Designing an antibody against cytochrome c

The target is a cytochrome c, a member of a family of heme proteins known for carrying electrons. The site combines short helices with neighboring loops and presents both nonpolar and charged side chains.

Target sequence: MLAIAVALSLGAGGRTPAAPSPRDRALLERGRMLVAYGSCNDCHTPGWRESDAFPAARWMTGTAIGFRGPWGTIYPTNVRLRFQQSTESDWLHEIATRAGHPPMKWTDLRALGLDDRRAIYRFIRSLGPAGAPAPRDVPPGREPATPYYDVNPQPAG

Starting antibody variable domains: VH: QVQLQESGPGLVKPSETLSVTCTVSGGSISSSYVAWGWIRQPPGKGLEWIGSIFGGEFTAYNPSLKSRVTISVDTSKNQFSLKLSSVTAADTAVYYCARRAYRTDTGDVYFTIRGFEHWGQGTLVTVSS VL: DIQMTQSPSTLSASVGDSVTITCRASQSVSSDLAWYQQKPGKAPKLLIYKASSLQSGVPSRFSGSGSGTEFTLTISSLQPDDFATYYCQQYFGFLFTFGQGTKLEIK

In silico complex, binder last:
């Protein structure tokens, strides 16, 4: 939390941000807990599946391991980079409307109240940018160049 | 030594509201590193997750029950409660409260999300005319 | 909603046997799966979390494996205390689901 608060608003203008208010710190902690409890790191944080504990500074950079199903192969995005390029309002809209594909559970996010959805955005935004973009999704019928999990196992013939 | 104890009405009439309270001792209900859940089990049947409350503030509910369920916290009594409205005989069950926690580390916070590691003994609530 | 299907529903075995119980998810739950033991009249007891991590105080003859959609609980060298009902539970995301249970009976 403390390192996150220091990084919150270093923008192009070069101004040092004010320390977060007690309300802002509470909202960031709420977001951190929601990301942790919501299993976001399972897919969006490299190495999380092999080790179940990482410092928050390393969270949510996406991964190059795909999830292959009938829709093709999709990749957990680098949410920290995405949130540098989208607004909280964009995030709320995406949660409300996106169907997505397993294993990303957009319906779980829709089960949260609006303040919880905002808290997730603000926490991840507060971590700042890190890492590289995830690979581009691969259409159905194309072989991905990366490792992947098969999320629709086929019966043996 | 965290301990959880459910208390409930025993018997509720159809169409009324079922209310069960979990009293927590040996730990704080307000800890930001725990989640508190309600799980029920009809006699002779399996476990059904009803909902959870995290850090005393945010809730998630089983979609099949969401329209009838409220989970709330009373920090002054170190309790959390379940209310289930418009009950029928299908809501007859043993109601359990339970706690999930995860480990934090010094310096950077580490999270290991675990299952429900502490449970109350359960309280039977029967819905009958 | 993620459905969790356990098999078998009932399993008969003798003390000393090794048994395996399976749990299948209707879609990937990553490794966010727990196993519980429940004896009649008692609350469930957590055995395994994160698919394969043994909860403190649980004997090492219990083990879990799997990820994604297929998970197993293995009990090696069954003891009399192990005859109970076993439940898996996914906790991937915010909406959780238990399996229907597997009753392990003495042969």
């Amino acid at each position: 939390m403390l390192a996150i608060a220091v990084a919150l608003s270093l923008g192009a203008g070069g101004r040092t941000p004010a320390a977060p208010s007690p309300r802002d710190r509470a909202l960031l902690e709420r977001g951190r807990m929601l990301v942790a409890y919501g299993s976001c790191n399972d897919c969006h944080t490299p190495g999380w599946r092999e080790s179940d504990a990482f410092p928050a500074a390393r969270w949510m950079t996406g991964t190059a391991i795909g999830f292959r199903g009938p829709w093709g192969t999709i990749y957990p995005t680098n949410v920290r980079l995405r949130f540098q390029q989208s607004t909280e309002s964009d995030w709320l809209h995406e949660i409300a409307t996106r169907a997505g594909h397993p294993p990303m559970k957009w319906t779980d996010l829709r089960a949260l109240g609006l303040d919880d959805r905002r808290a997730i955005y603000r926490f991840i935004r507060s971590l700042g940018p890190a890492g590289a973009p995830a690979p581009r999704d691969v259409p159905p019928g194309r072989e991905p160049a990366t490792p992947y999990y098969d999320v629709n196992p086929q019966p043996a013939g | 030594q965290v301990q959880l104890q459910e208390s409930g009405p025993g018997l509720v009439k159809p169409s009324e509201t079922l209310s069960v309270t979990c009293t927590v001792s040996g730990g704080s209900i307000s800890s930001s590193y725990v989640a508190w859940g309600w799980i029920r089990q009809p006699p002779g049947k399996g476990l059904e997750w009803i909902g959870s409350i995290f850090g005393g503030e945010f809730t998630a509910y089983n979609p099949s029950l969401k329209s009838r369920v409220t989970i709330s916290v009373d920090t002054s009594k170190n309790q959390f409660s379940l209310k289930l409205s418009s009950v029928t005989a299908a809501d007859t069950a043993v109601y359990y409260c339970a706690r999930r926690a995860y480990r934090t580390d010094t310096g950077d916070v580490y999270f290991t999300i675990r299952g429900f590691e502490h449970w109350g003994q359960g309280t039977l609530v029967t819905v009958s005319s | 909603d993620i459905q969790m299907t356990q098999s078998p529903s009932t399993l008969s075995a003798s003390v000393g046997d090794s048994v395996t119980i399976t749990c299948r998810a209707s879609q990937s739950v990553s490794s966010d799966l727990a196993w519980y033991q429940q004896k009649p009249g008692k609350a469930p007891k957590l055995l395994i979390y994160k698919a394969s991590s043994l909860q403190s105080g649980v004997p090492s003859r219990f083990s879990g494996s799997g990820s994604g959609t297929e998970f197993t609980l293995t009990i090696s060298s069954l003891q009399p205390d192990d005859f109970a009902t076993y439940y898996c539970q996914q906790y991937f995301g915010f909406l959780f689901t238990f399996g229907q249970g597997t009753k392990l009976e003495i042969k």

Residues are numbered sequentially along each chain, rather than by an antibody convention. All structures and binding effects here are computed, and none has been checked by experiment. Each step mutates the running best, initially the starting antibody, and is compared with it.

What does light-chain D32N do? In CDR-L1, Asp32 hydrogen-bonds to target Ser39 and lies near target Asp42. The mutation is predicted to be beneficial and enters the running best. Asn32 hydrogen-bonds to both residues, probably replacing repulsion between two acids with an attraction while keeping the same shape.

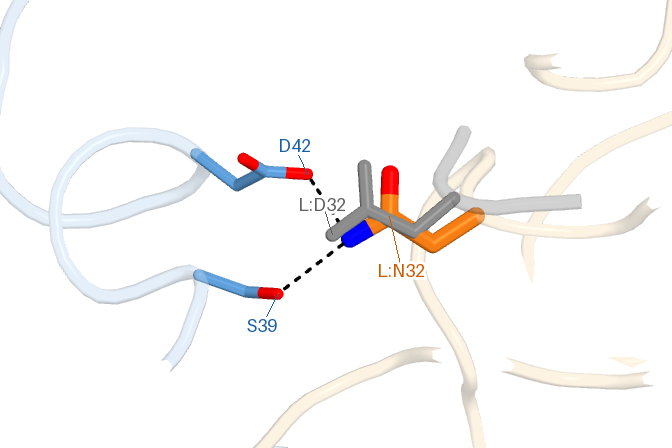
Light-chain D32N beside target Ser39 and Asp42, with the old side chain gray, the new one orange and target residues blue. Each close-up shows one of several predicted models, with close polar atoms joined by dashes; the description keeps to bonds found in a majority of the models.

How does heavy-chain F58L/Y110H fare? Phe58 in CDR-H2 rests against target Leu34, while Tyr110 in CDR-H3 grazes target Asp52, Ala53 and Phe54. The pair is predicted to be neutral and is not kept. Leu58 still meets target Leu34 and His110 meets target Ala53, so smaller side chains seem adequate here.

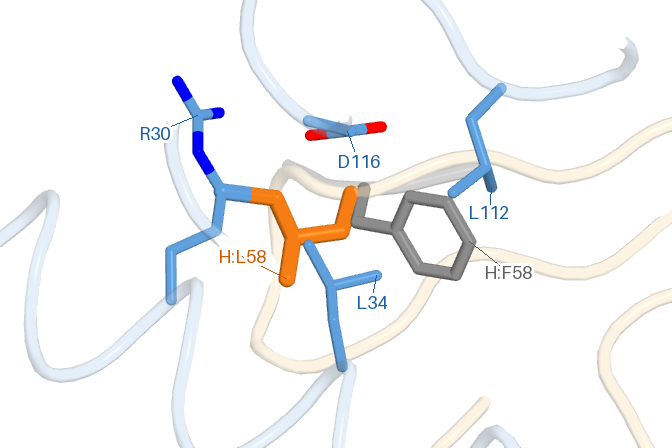
Heavy-chain F58L with target Arg30, Leu34, Leu112 and Asp116.

What about heavy-chain S32R? This CDR-H1 serine hydrogen-bonds to target Tyr37 through its backbone. The change is predicted to be harmless, leaving the running best as it is. Arg32 trades that bond for a salt bridge to target Glu29, apparently an even exchange.

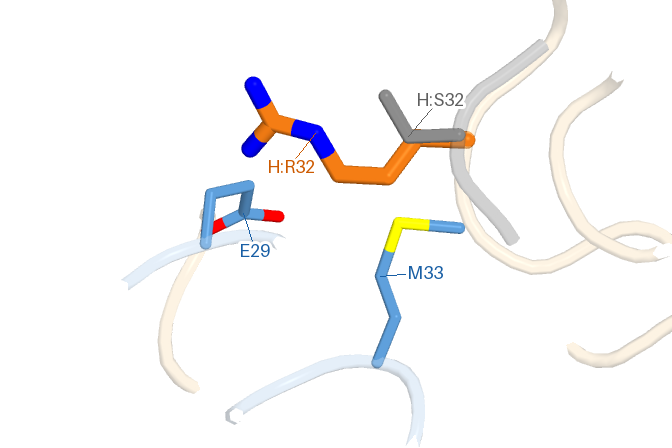
Heavy-chain S32R with target Glu29 and Met33.

What follows from heavy-chain F54Y/F111L with light-chain L95V? Heavy-chain Phe54 contacts target Tyr37, and Phe111 skims target Asp52. Light-chain Leu95, in CDR-L3, lies against target Asp108 and Ala111. The combination is predicted to be harmful and is dropped. Heavy-chain Tyr54 keeps its contact, and Leu111 gains several, including target Trp48 and Trp59. Light-chain Val95 no longer reaches target Ala111, a possible cost, though no mutation can be singled out.

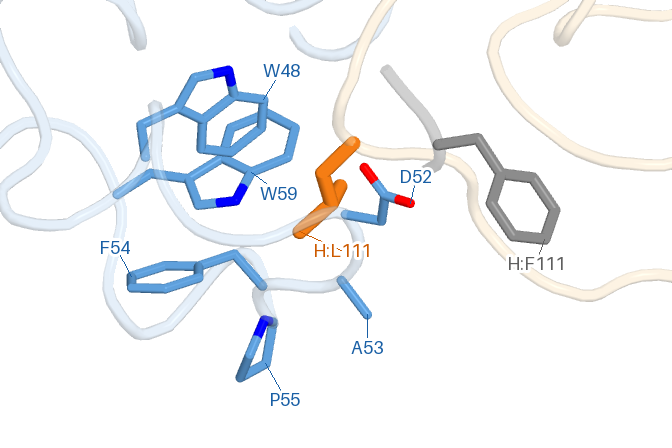
Heavy-chain F111L with target Trp48, Asp52, Ala53, Phe54 and Trp59.

How does heavy-chain E57Q/Y102W compare? Glu57 only brushes target Arg30, while Tyr102 in CDR-H3 touches target Tyr37 and hydrogen-bonds to its backbone. The result is predicted to be neutral, so neither is retained. Gln57 stays peripheral. Trp102 spreads over target Met33, Ala36 and Tyr37, perhaps making up for the lost hydrogen bond.

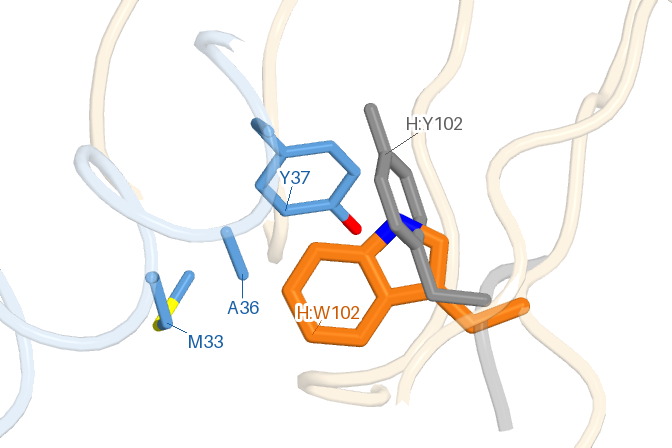
Heavy-chain Y102W with target Met33, Ala36 and Tyr37.

What happens with heavy-chain S32T/F58W and light-chain Y91R? Heavy-chain Ser32 has its backbone bond to target Tyr37, Phe58 meets target Leu34, and light-chain Tyr91 grazes target Ser39. This set is predicted to be strongly deleterious and is discarded. Heavy-chain Thr32 keeps the bond, Trp58 adds target Arg30, Tyr37 and Asp116, and light-chain Arg91 remains marginal. These contacts do not explain the decline.

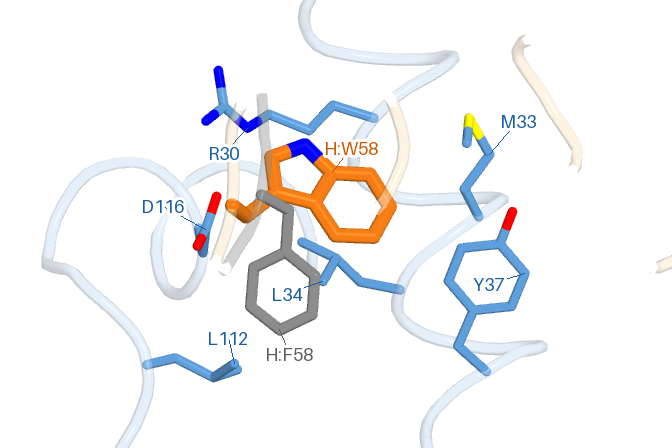
Heavy-chain F58W with target Arg30, Met33, Leu34, Tyr37, Leu112 and Asp116.

What is the effect of light-chain F92L/G93R/L95H, all in CDR-L3? Phe92 lies against target Ser39, Pro103 and Lys105, the Gly93 backbone bonds to target Ser39, and Leu95 contacts target Asp108 and Ala111. The step is predicted to be very harmful and is rejected. The antibody repositions: Leu92 loses contact, Arg93 pairs with target Asp42, and His95 bonds to target Asp52. The original loop probably helps set the binding orientation.

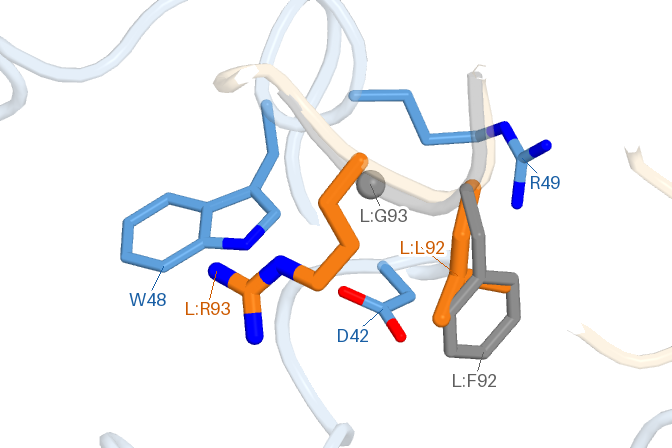
Light-chain G93R and F92L with target Asp42, Trp48 and Arg49, the old binder overlaid on the new pose.

How does heavy-chain A35L with light-chain Q90D/F92Q turn out? Heavy-chain Ala35 has no consistent contact, light-chain Gln90 skims target Lys105, and Phe92 sits among target Ser39, Pro103 and Lys105. Together they are predicted to be highly deleterious, and the running best stands. Heavy-chain Leu35 reaches target Tyr37, and light-chain Asp90 forms a salt bridge with target Lys105. Gln92 retains only its backbone bond to that lysine, so lost aromatic packing may outweigh the gains.

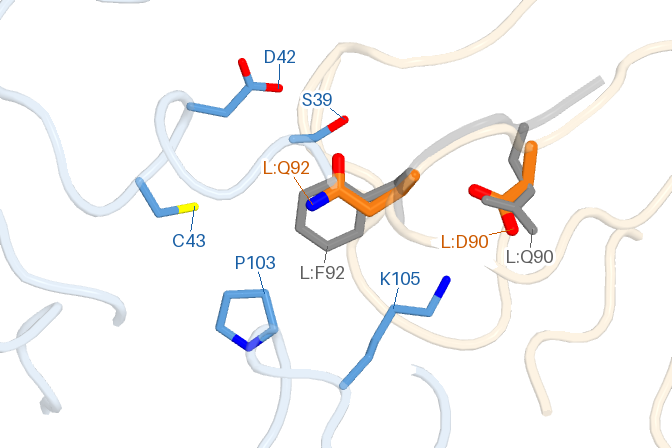
Light-chain F92Q and Q90D with target Ser39, Asp42, Cys43, Pro103 and Lys105.

What comes of heavy-chain F54V with light-chain S30I/S31Y? Heavy-chain Phe54 touches target Tyr37. In CDR-L1, Ser30 hydrogen-bonds to target Asp42 and Ser31 has no regular partner. The trio is predicted to be helpful, and all three join the running best. Heavy-chain Val54 still meets target Tyr37. Light-chain Ile30 nestles against target Cys43, Phe67 and Pro103, and Tyr31 covers target Asp42 and Arg49. Burying surface that the serines left open is a plausible reason, although the credit cannot be divided.

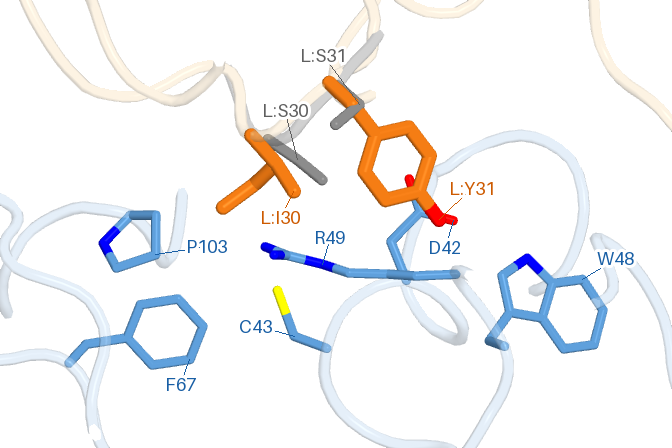
Light-chain S30I and S31Y with target Asp42, Cys43, Arg49, Phe67 and Pro103.

What does light-chain F94I do? This CDR-L3 ring sits among target Leu34, Tyr37, Gly38, Asp108 and Leu112. The mutation is predicted to be deleterious, so phenylalanine stays. Ile94 keeps the backbone bond to target Asp108 but loses target Leu34 and Gly38, suggesting that it underfills a largely nonpolar pocket.

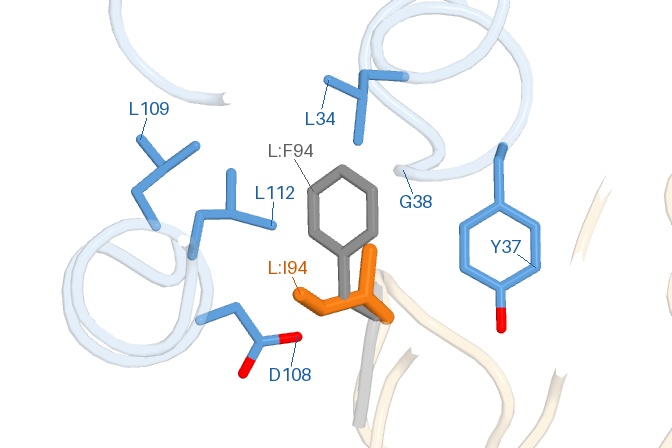
Light-chain F94I with target Leu34, Tyr37, Gly38, Asp108 and Leu112.

What about heavy-chain R100W with light-chain F92W? Arg100 in CDR-H3 leans on target Tyr37, and light-chain Phe92 now contacts target Ser39, Cys43, Pro103 and Lys105. The pair is predicted to be severely harmful and is set aside. Heavy-chain Trp100 has no lasting contact. Light-chain Trp92 adds target Asp42 and a bond to the target Pro103 backbone, but light-chain Leu95 loses its backbone bond to target Asp108. Either bulky ring might displace its neighbors.

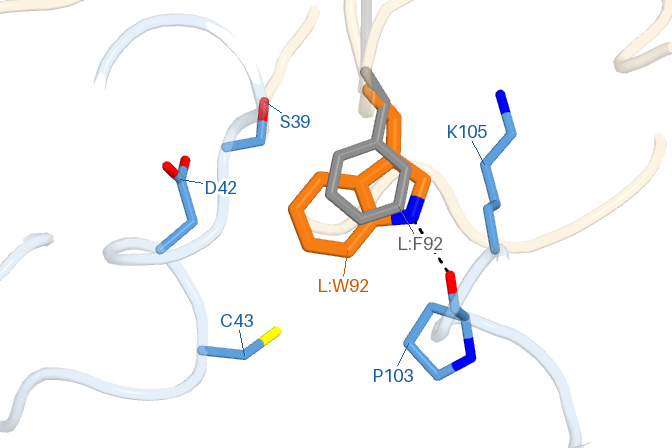
Light-chain F92W with target Ser39, Asp42, Cys43, Pro103 and Lys105.

How does heavy-chain D108G with light-chain F92G fare? Heavy-chain Asp108 touches target Pro55, and light-chain Phe92 occupies the same patch as before. Both are left behind, as the step is predicted to be harmful. Heavy-chain Gly108 loses contact, and light-chain Gly92 keeps only the backbone bond to target Lys105. Light-chain Asn32 and Gly93 also let go of target Ser39, hinting that the ring supports the surrounding hydrogen bonds.

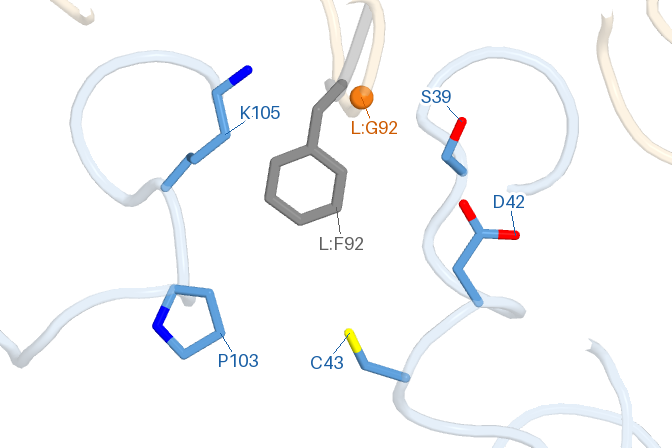
Light-chain F92G with target Ser39, Asp42, Cys43, Pro103 and Lys105.

What results from heavy-chain R100D with light-chain G93Q? Heavy-chain Arg100 contacts target Tyr37, and the light-chain Gly93 backbone bonds to target Ser39. The pair is predicted to be neutral and is not adopted. Heavy-chain Asp100 only skims the tyrosine, while light-chain Gln93 preserves the backbone bond and reaches target Lys105 and Asp108. Neither original side chain appears essential, though opposing effects could cancel.

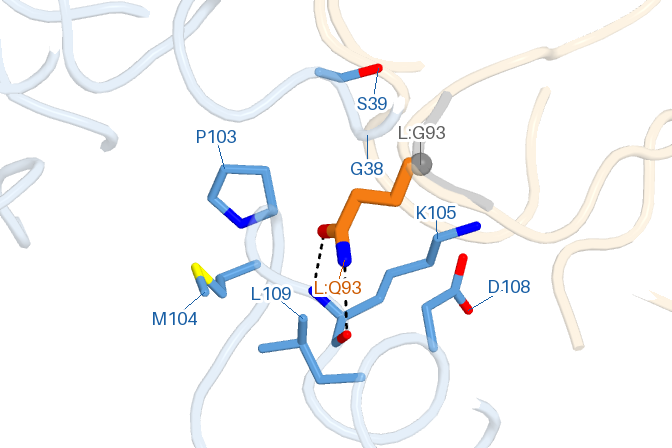
Light-chain G93Q with target Ser39, Lys105 and Asp108.

How does heavy-chain G55W/E57K with light-chain Y31K compare? Heavy-chain Gly55 grazes target Met33, Glu57 rests against it, and light-chain Tyr31 covers target Asp42 and Arg49. This step is predicted to be deleterious, so nothing carries forward. Heavy-chain Trp55 gains target Glu29, Arg30 and Met33, but Lys57 only brushes target Arg30 and light-chain Lys31 loses contact. Lost tyrosine packing and positive charges near target arginines are both possible causes.

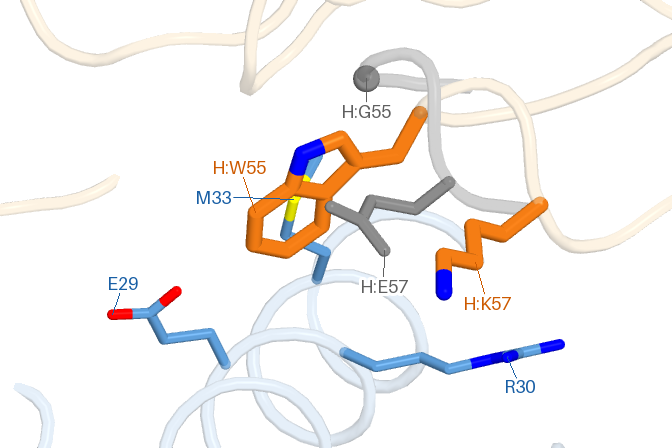
Heavy-chain G55W and E57K with target Glu29, Arg30 and Met33.

What happens with heavy-chain R100F and light-chain L95F? Heavy-chain Arg100 touches target Tyr37. Light-chain Leu95 contacts target Asp108 and Ala111, with backbone bonds to target Lys105 and Asp108. The pair is predicted to be beneficial and updates the running best. Heavy-chain Phe100 has no persistent contact, and light-chain Phe95 keeps the packing without those bonds. Elsewhere, heavy-chain Phe58 reaches target Leu112 and light-chain Tyr31 bonds to target Asp42. The gain may be indirect, as the mutated residues' contacts do not account for it.

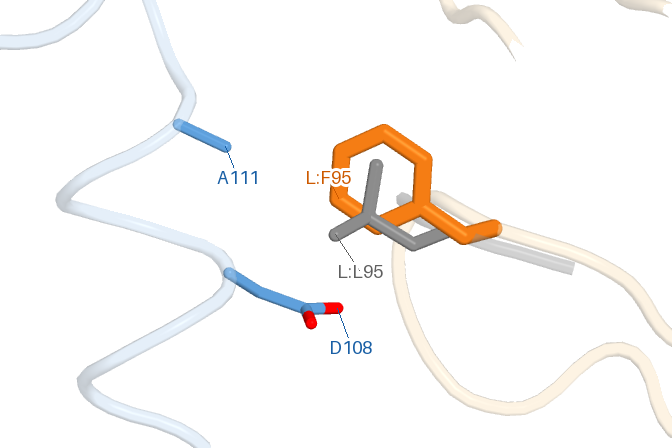
Light-chain L95F with target Asp108 and Ala111.

What does light-chain Y91H/F94W do? Tyr91 skims target Ser39, and Phe94 fills the pocket lined by target Leu34, Tyr37 and Leu112. The change is predicted to be strongly harmful and is not kept. Neither new residue holds a contact, and the antibody settles differently, losing CDR-H2 contacts with target Arg30 and Met33. Tryptophan may be too large for the pocket, although His91 could also contribute.

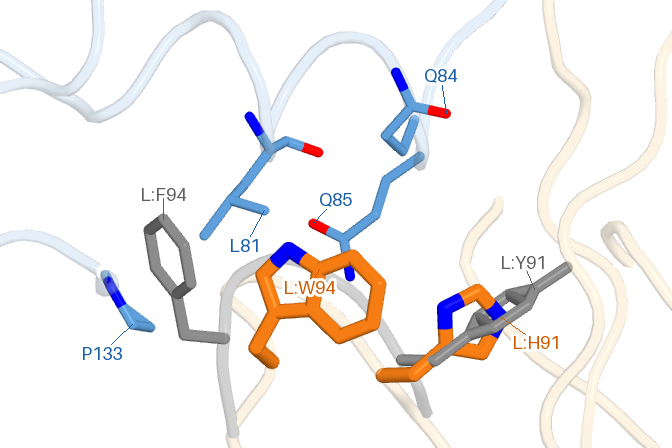
Light-chain F94W and Y91H with target Leu81, Gln84, Gln85 and Pro133, the old binder overlaid on the new pose.

What about heavy-chain F111H? This CDR-H3 phenylalanine only grazes target Asp52. The mutation is predicted to be harmless, and the running best is unchanged. His111 makes no consistent contact, and light-chain Lys50 loses its salt bridge to target Asp52, suggesting that this edge contributes little.

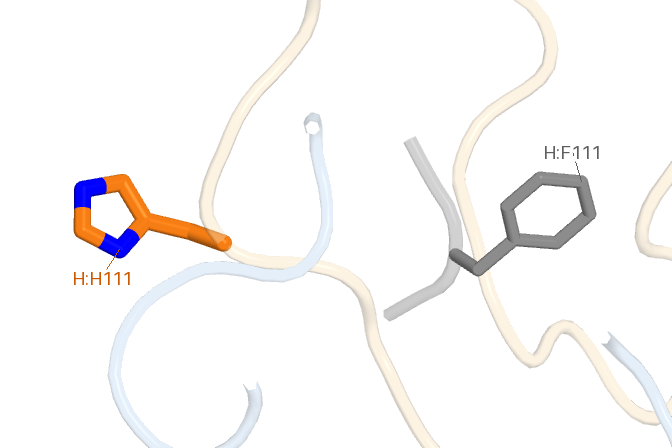
Heavy-chain F111H, the old binder overlaid on the new pose, with no target residue close enough to draw.

The best design overall carries heavy-chain F54V/R100F and light-chain S30I/S31Y/D32N/L95F. It is predicted to bind far better than the start, with a confidently modeled interface.

Final sequences: VH: QVQLQESGPGLVKPSETLSVTCTVSGGSISSSYVAWGWIRQPPGKGLEWIGSIVGGEFTAYNPSLKSRVTISVDTSKNQFSLKLSSVTAADTAVYYCARFAYRTDTGDVYFTIRGFEHWGQGTLVTVSS VL: DIQMTQSPSTLSASVGDSVTITCRASQSVIYNLAWYQQKPGKAPKLLIYKASSLQSGVPSRFSGSGSGTEFTLTISSLQPDDFATYYCQQYFGFFFTFGQGTKLEIK

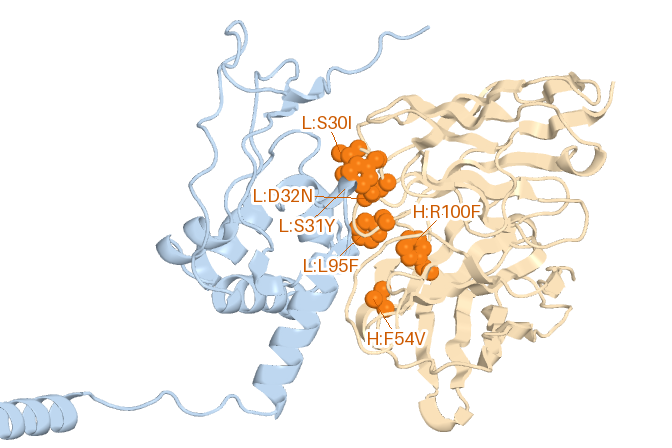
The final complex, with the target pale blue, the binder pale orange and side chains that differ from the start as orange spheres.

The predictions favor an interface carried largely by the light chain. Phenylalanine at light-chain 94 suits the pocket formed by target Leu34, Tyr37, Gly38 and Leu112. Another at 92 covers target Pro103 and Lys105, although its replacements all came with other mutations. Near target Asp42, the preference is for a neutral hydrogen-bonding amide at light-chain 32, with the less certain additions of a nonpolar residue at 30 and tyrosine at 31. Leucine or phenylalanine at light-chain 95 reaches target Ala111, while nonpolar heavy-chain residues 54 and 58 cover target Met33, Leu34 and Tyr37.

The predictions argue against an acid facing target Asp42, resizing the rings at light-chain 92 and 94, and counting on extra contacts or salt bridges to make up for disturbing CDR-L3.